# A minibinder for an Acidiphilium oxidoreductase domain

The target is a pyridine nucleotide-disulphide oxidoreductase dimerisation domain-containing protein from Acidiphilium acidophilum, possibly one domain of it: MNFHGVPYTVFTEPEIAWVGIDQPAALAAGLPAATTRYDYLTDSRAQIYGETDGFIKLVFDTSNGVLLGAQIAGLDAAQVIAPLALAVHAGTTATTLTEMVFPHPMITEGINKAARQFRP

The starting minibinder has 71 residues: SLVRENRRLARRAYRVMVRADSDMFPESAFIMGEAQTVIRRIEREGSSERLERRLRRVKRRLKRLLRELQQ

Co-folded model of the target and the binder:
């Protein structure tokens, strides 16, 4: 199954963004799914800006590690969702996301840290 | 005012959503986004009966969302 990587954004303060499907939708569709979560509270960039109310949540297919979707609330959510939209479009796996290197400090490094939590 | 109430409710809903790790995410985002859209429109163009009616509906949805998030 190939999920479209069309991202959505809502420009609340802080922003909210998402792509793909959440875990309940994946389970309803018969896909085995698990979530991982990165809290902005622990993020160096969010701490520098004093904007730590937020998270990155990733949804993985547990049978093959494919990223099914992502949900973000927080500082720069609309920017951070962009690489995740590409990842969903491309059928990217947790393995690939854990192998990626992001500049520090950037909120996008939370993508890598959330992916490292995935346990198939 | 109705604008101030909706802004306060939306900010509270956001904080509760972040802390609760709720599976209501797409719905909560749409409700909070609708509130922001109507508020920005009122601030730019001034209030109208239609916009105030829309914002009262959003207020009810925000209150329901908050109750559900806190359960």
């Amino acid at each position: 199954m190939n999920f479209h990587g069309v991202p959505y954004t809502v420009f609340t303060e802080p922003e909210i963004a998402w792509v793909g499907i959440d875990q309940p939708a994946a389970l309803a569709a018969g896909l085995p799914a698990a979530t991982t979560r990165y809290d902005y509270l622990t993020d160096s960039r969010a701490q520098i800006y004093g904007e730590t109310d937020g998270f990155i949540k990733l949804v993985f297919d547990t049978s093959n590690g494919v990223l099914l979707g992502a949900q973000i609330a927080g500082l720069d959510a609309a920017q951070v969702i962009a690489p995740l939209a590409l990842a969903v479009h491309a059928g990217t796996t947790a393995t690939t996301l854990t192998e990626m290197v992001f500049p520090h400090p950037m909120i996008t490094e939370g993508i890598n840290k959330a992916a490292r939590q995935f346990r198939p | 005012s109705l604008v101030r109430e909706n802004r306060r409710l939306a900010r509270r809903a956001y904080r509760v959503m972040v802390r609760a790790d709720s599976d209501m995410f797409p719905e909560s985002a749409f409700i909070m986004g609708e509130a922001q859209t109507v508020i920005r429109r009122i601030e730019r163009e001034g209030s109208s009966e239609r916009l105030e009616r829309r914002l009262r509906r959003v207020k009810r949805r925000l209150k329901r969302l908050l109750r559900e998030l806190q359960q």

The site spans target strands carrying Ile16, Trp18, Phe55 and Ala73, with charged Arg37 and Lys57 alongside and loops at Phe11–Pro14 and Asp53–Gly54. The binder meets it with two helices and their connecting loop. All structures and binding effects here are computed, and none has been tested experimentally.

Every replacement is in the binder, and each variant is built on and compared with the best design so far.

## The middle of the interface

What does A29M do in the second helix?

Prediction: Computed binding goes down sharply. Binder Ala29 rests against target Ile16 and Trp18, whereas the methionine variant has no reliable modeled pose. The space probably suits only a small side chain.

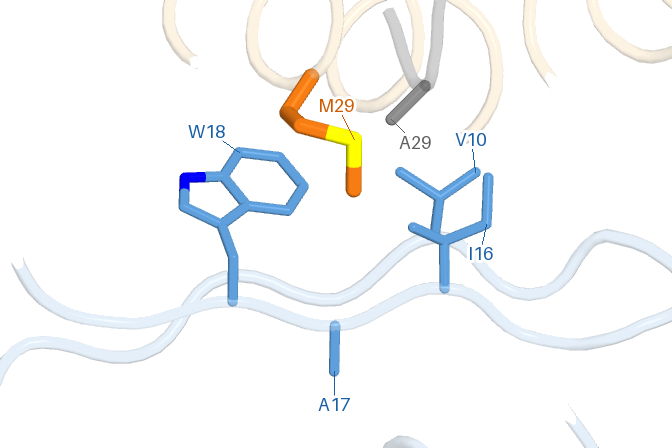
A29M with target Val10, Ile16, Ala17 and Trp18; in close-ups the old side chain is gray, the new one orange and the target's residues blue. Dashes in these pictures mark polar contacts in a single prediction; the discussion ignores those that don't recur across predictions.

How does A29R fare at the same position?

Prediction: It is expected to reduce affinity greatly. Again, no dependable pose emerges. Arginine brings charge toward target Ile16 and Trp18, but since uncharged methionine also fares badly, bulk is the likelier shared cause.

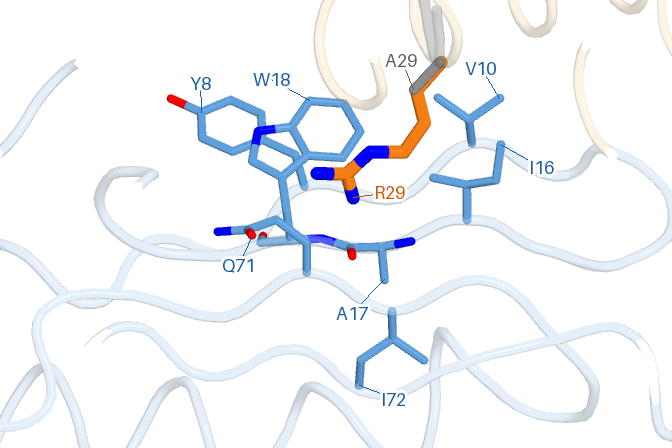
A29R laid onto the earlier design's pose, with target Val10, Ile16, Trp18 and Gln71.

What follows from Y14Q in the first helix?

Prediction: A large predicted loss. Binder Tyr14 lies against target Pro14, Ile16, Asp53 and Ala73 and hydrogen-bonds to the backbone of Asp53 and Gly74. With glutamine the binder's placement becomes uncertain, suggesting that a flexible polar group cannot substitute for the ring.

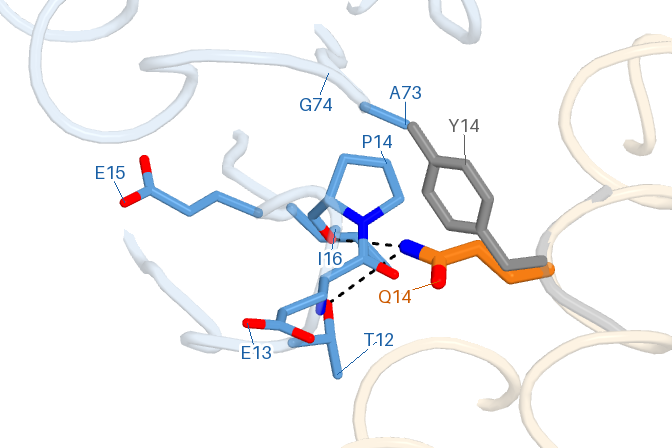
Y14Q with target Pro14, Ile16, Ala73 and Gly74.

And Y14P?

Prediction: Predicted binding is far weaker. Proline removes the same ring and tends to disrupt helices. Either could explain why the complex cannot be modeled with confidence.

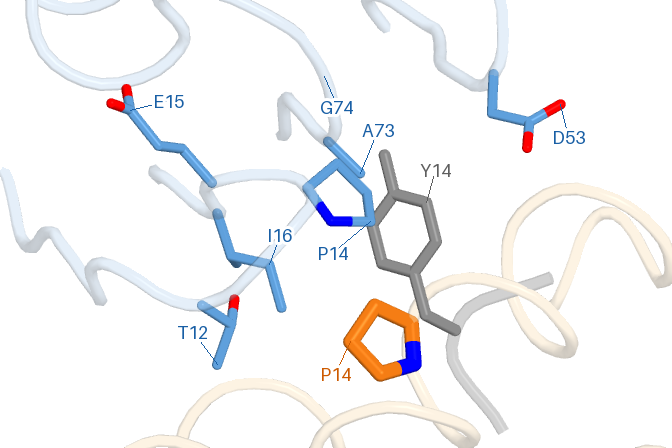
Y14P with target Pro14, Ile16, Asp53 and Ala73.

What about M17K, one turn along?

Prediction: It is predicted to destabilize the complex severely. Binder Met17 only grazes target Ile16, Phe55 and Ala73, yet lysine leaves no trustworthy pose. A charge may be costly so close to this nonpolar patch.

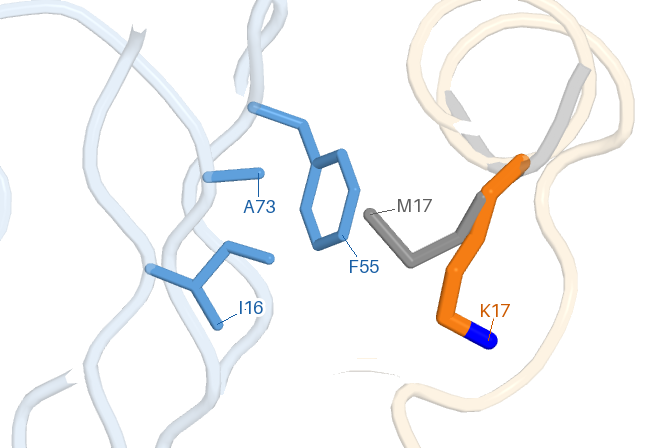
M17K with target Ile16, Phe55 and Ala73.

## Around target Trp18, Pro24 and Ile16

How does F30K affect the second helix's binding?

Prediction: Computed binding is essentially unchanged, and Phe30 stays. Both side chains lean on target Trp18. Lysine's hydrocarbon stem can apparently stand in for the ring here.

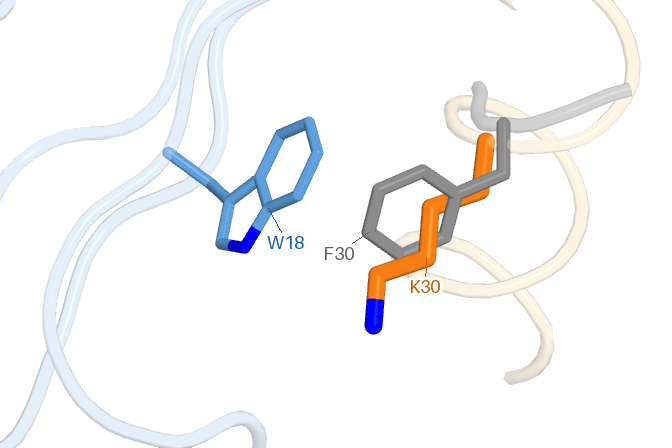
F30K with target Trp18.

What happens with P26I, early in that helix?

Prediction: It is expected to enhance affinity and is carried forward. Binder Pro26 merely brushes target Asp22, while isoleucine settles against target Trp18. Binder Phe25 also gains contact with target Ile72. Fuller nonpolar packing plausibly explains the gain.

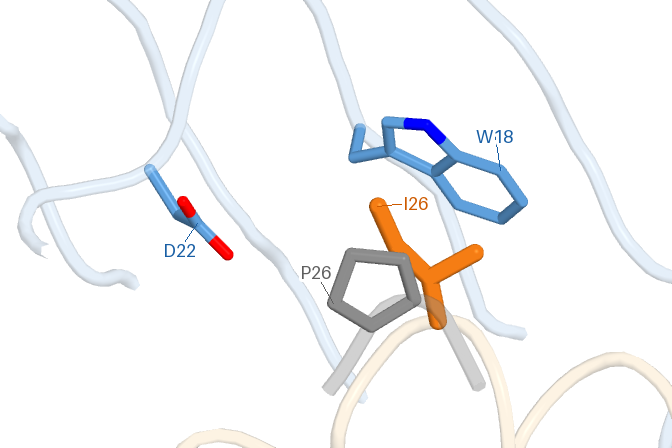
P26I with target Trp18 and Asp22.

Does D23E in the connecting loop make a difference?

Prediction: Expected affinity holds level, so Asp23 remains. Glutamate keeps both the negative charge and the contact with target Pro24, and its extra length finds no new partner.

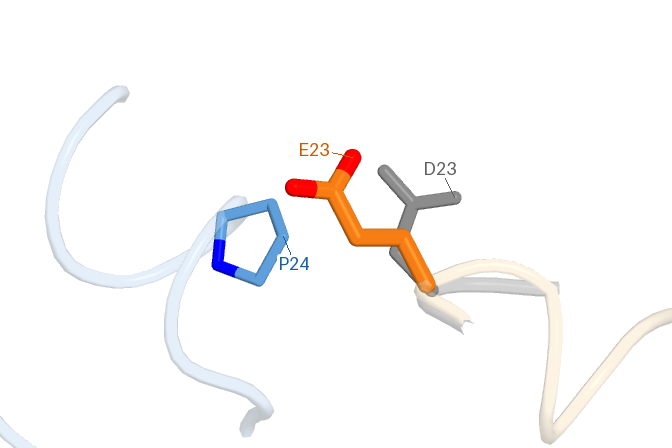
D23E with target Pro24.

What does M17P do in the first helix?

Prediction: Computed binding falls steeply. Binder Met17 now packs against target Ile16, and the proline variant cannot be placed reliably. Like lysine, proline takes away a long, wholly nonpolar side chain, and it may also distort the helix.

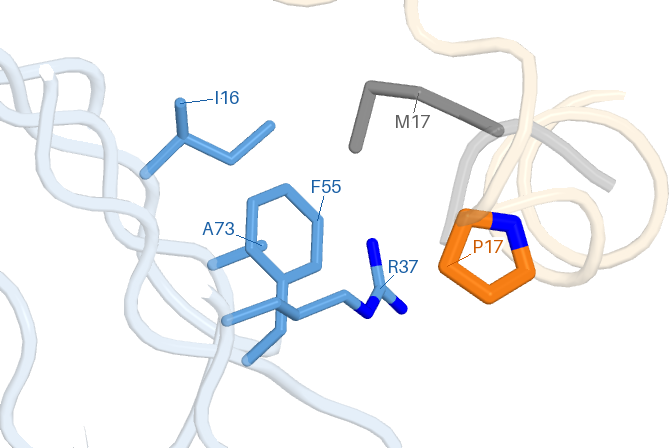
M17P laid onto the earlier design's pose, with target Ile16, Arg37, Phe55 and Ala73.

## Along the second helix

What is the effect of R40K?

Prediction: Predicted binding is about the same, and Arg40 is retained. The arginine hydrogen-bonds to the target's Phe11 backbone and forms a salt bridge with its Glu13. Lysine holds no steady contact, but binder Gln36 takes up a hydrogen bond to that backbone. This, or the preserved positive charge, may compensate.

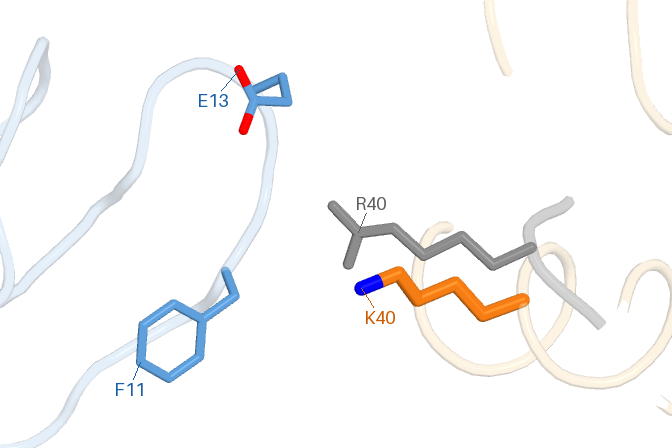
R40K with target Phe11 and Glu13.

How does Q36M fare?

Prediction: It is predicted to stabilize the complex, and joins Ile26 in the best design so far. Binder Gln36 touches target Glu13, whereas methionine reaches Thr12 as well. Elsewhere, binder Arg7 gains a salt bridge to target Glu13. Nonpolar packing against the loop, the new charge pair, or both could be responsible.

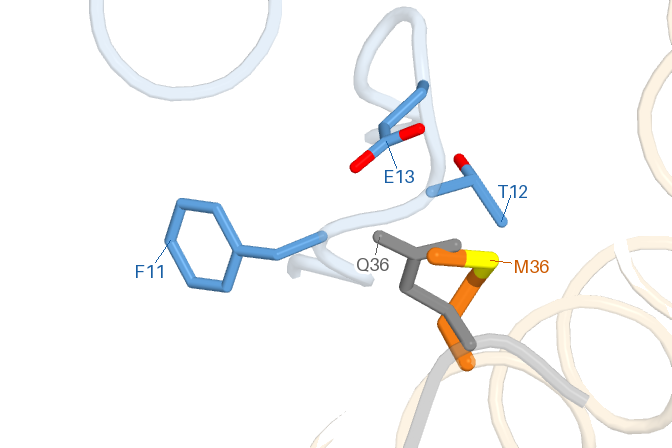
Q36M with target Phe11, Thr12 and Glu13.

What about I31V?

Prediction: Computed binding hardly moves, and Ile31 stays. Neither side chain has a lasting contact with the target, so removing one carbon probably leaves the interface undisturbed.

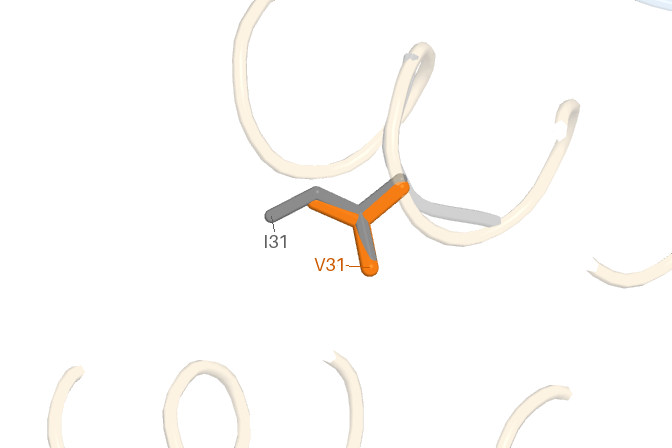
I31V, with no target residue near enough to be drawn.

## The first helix and the rim

What comes of Y14F?

Prediction: Predicted binding is stronger, and Phe14 is carried forward with Ile26 and Met36. Phenylalanine keeps the packing against target Pro14, Ile16, Asp53 and Ala73. Tyrosine's hydrogen bonds disappear, as does the contact between binder Ala29 and target Trp18, so the contacts alone do not explain the gain. Perhaps burying the hydroxyl costs more than its bonds repay. Together with the glutamine and proline variants, this points to the ring as what matters.

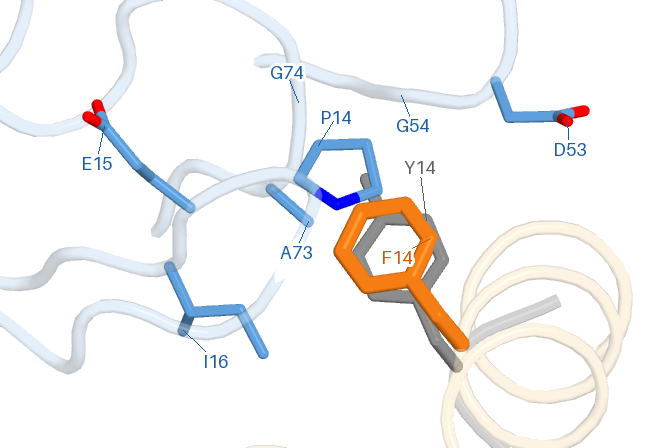
Y14F with target Pro14, Ile16, Asp53, Ala73 and Gly74.

Does the neighboring replacement R15K matter?

Prediction: Expected affinity is much the same, and Arg15 is kept. Both long, positive side chains lie against target Asp53, which seems to accept either.

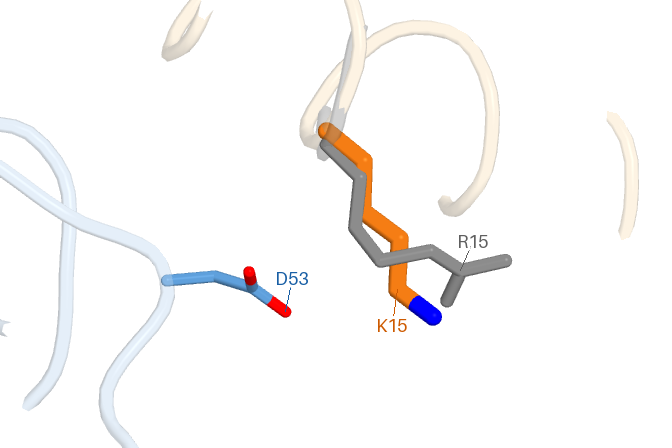
R15K with target Asp53.

What does R11S do?

Prediction: There is no clear predicted gain or loss, so Arg11 remains. It only skims target Glu13, and serine makes no steady contact. Binder Ala29 regains target Trp18 and binder Met36 picks up target Thr12, without evident net benefit.

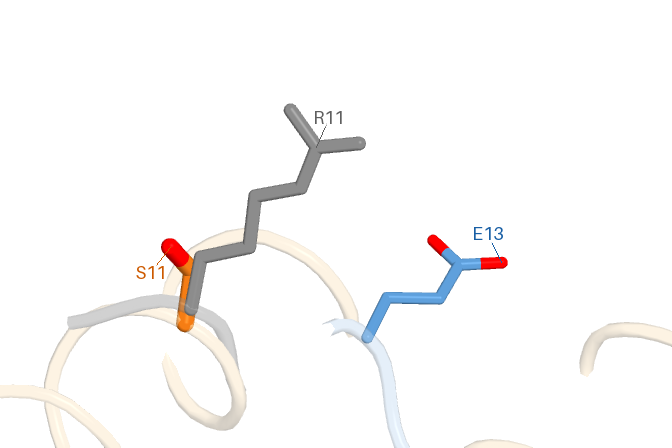
R11S with target Glu13.

How does D23K fare in the loop?

Prediction: Computed binding stays level, and Asp23 is again retained. Its now faint contact with target Pro24 is lost, while binder Arg11 comes to rest on target Pro14. With both glutamate and lysine tolerated, charge seems unimportant here.

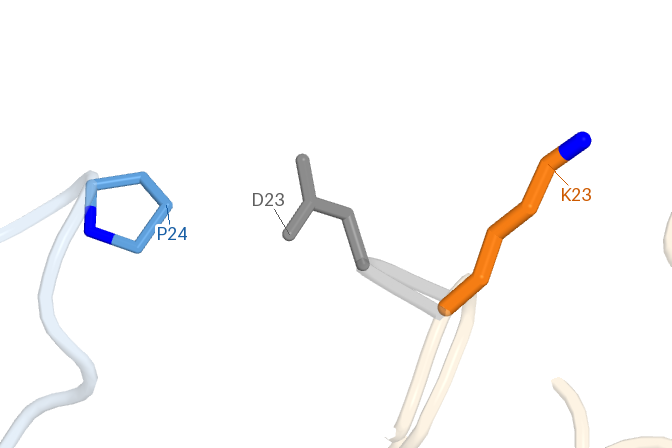
D23K with target Pro24.

What is the effect of R19Q in the first helix?

Prediction: Predicted binding shows no real change, and Arg19 stays. Neither residue engages the target consistently, so this charge probably contributes little.

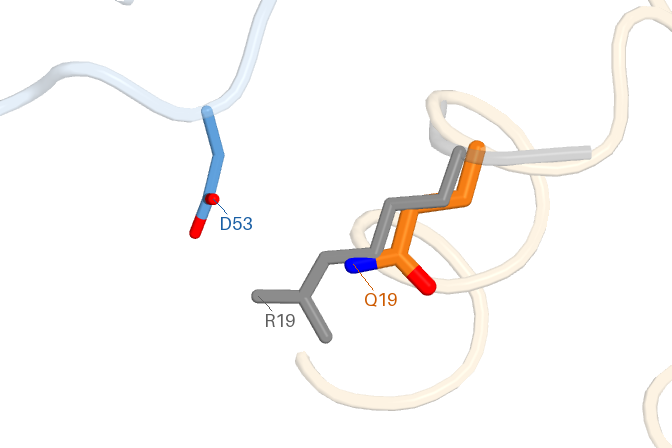
R19Q with target Asp53.

What happens with R40I in the second helix?

Prediction: It is expected to reduce affinity, and Arg40 is kept. Isoleucine gives up the hydrogen bond to the target's Phe11 backbone and the salt bridge to its Glu13, with no steady contact in return. The tolerated lysine loses these too, but it is positive and has Gln36 nearby to supply a hydrogen bond. This variant has Met36 instead, so the missing charge, the missing backup, or both may explain the difference.

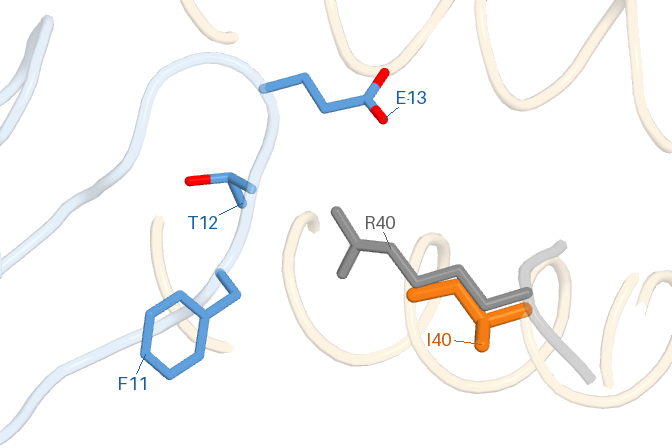
R40I with target Phe11, Thr12 and Glu13.

## What this target wants

The best design overall carries Y14F+P26I+Q36M, with a confidently modeled interface and far stronger predicted binding than the start: SLVRENRRLARRAFRVMVRADSDMFIESAFIMGEAMTVIRRIEREGSSERLERRLRRVKRRLKRLLRELQQ

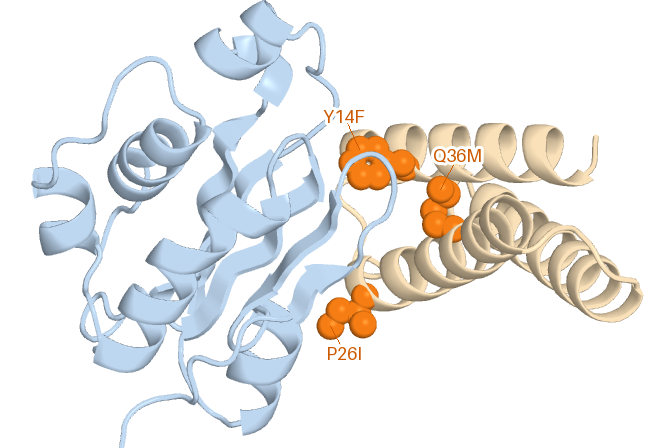
The whole final complex, with the target pale blue, the binder pale orange and side chains that differ from the start as orange spheres.

The predictions favor a nonpolar center around target Ile16, Trp18 and Phe55. Binder position 14 calls for an aromatic ring, preferably phenylalanine, position 17 for a nonpolar side chain such as methionine, and position 29 for a small one such as alanine. Isoleucine at 26 adds packing on target Trp18, and methionine at 36 suits the target loop at Glu13.

Other binder contacts persist from the start, though no variant tests them. Phe25 spreads over target Ile16, Trp18, Phe55 and Gln71. Val18 packs against target Asp53, Gly54 and Phe55, with its backbone hydrogen-bonded to Arg37. Binder Asp21 pairs with target Arg37 and Lys57.

At the rim, binder Arg7 and Arg40 meet target Glu13, and a positive side chain appears preferable at 40. Binder positions 11, 15, 19, 23, 30 and 31 tolerate the replacements tried. The predictions argue against bulk at 29, losing the ring at 14, lysine at 17, proline at 14 or 17, and isoleucine at 40.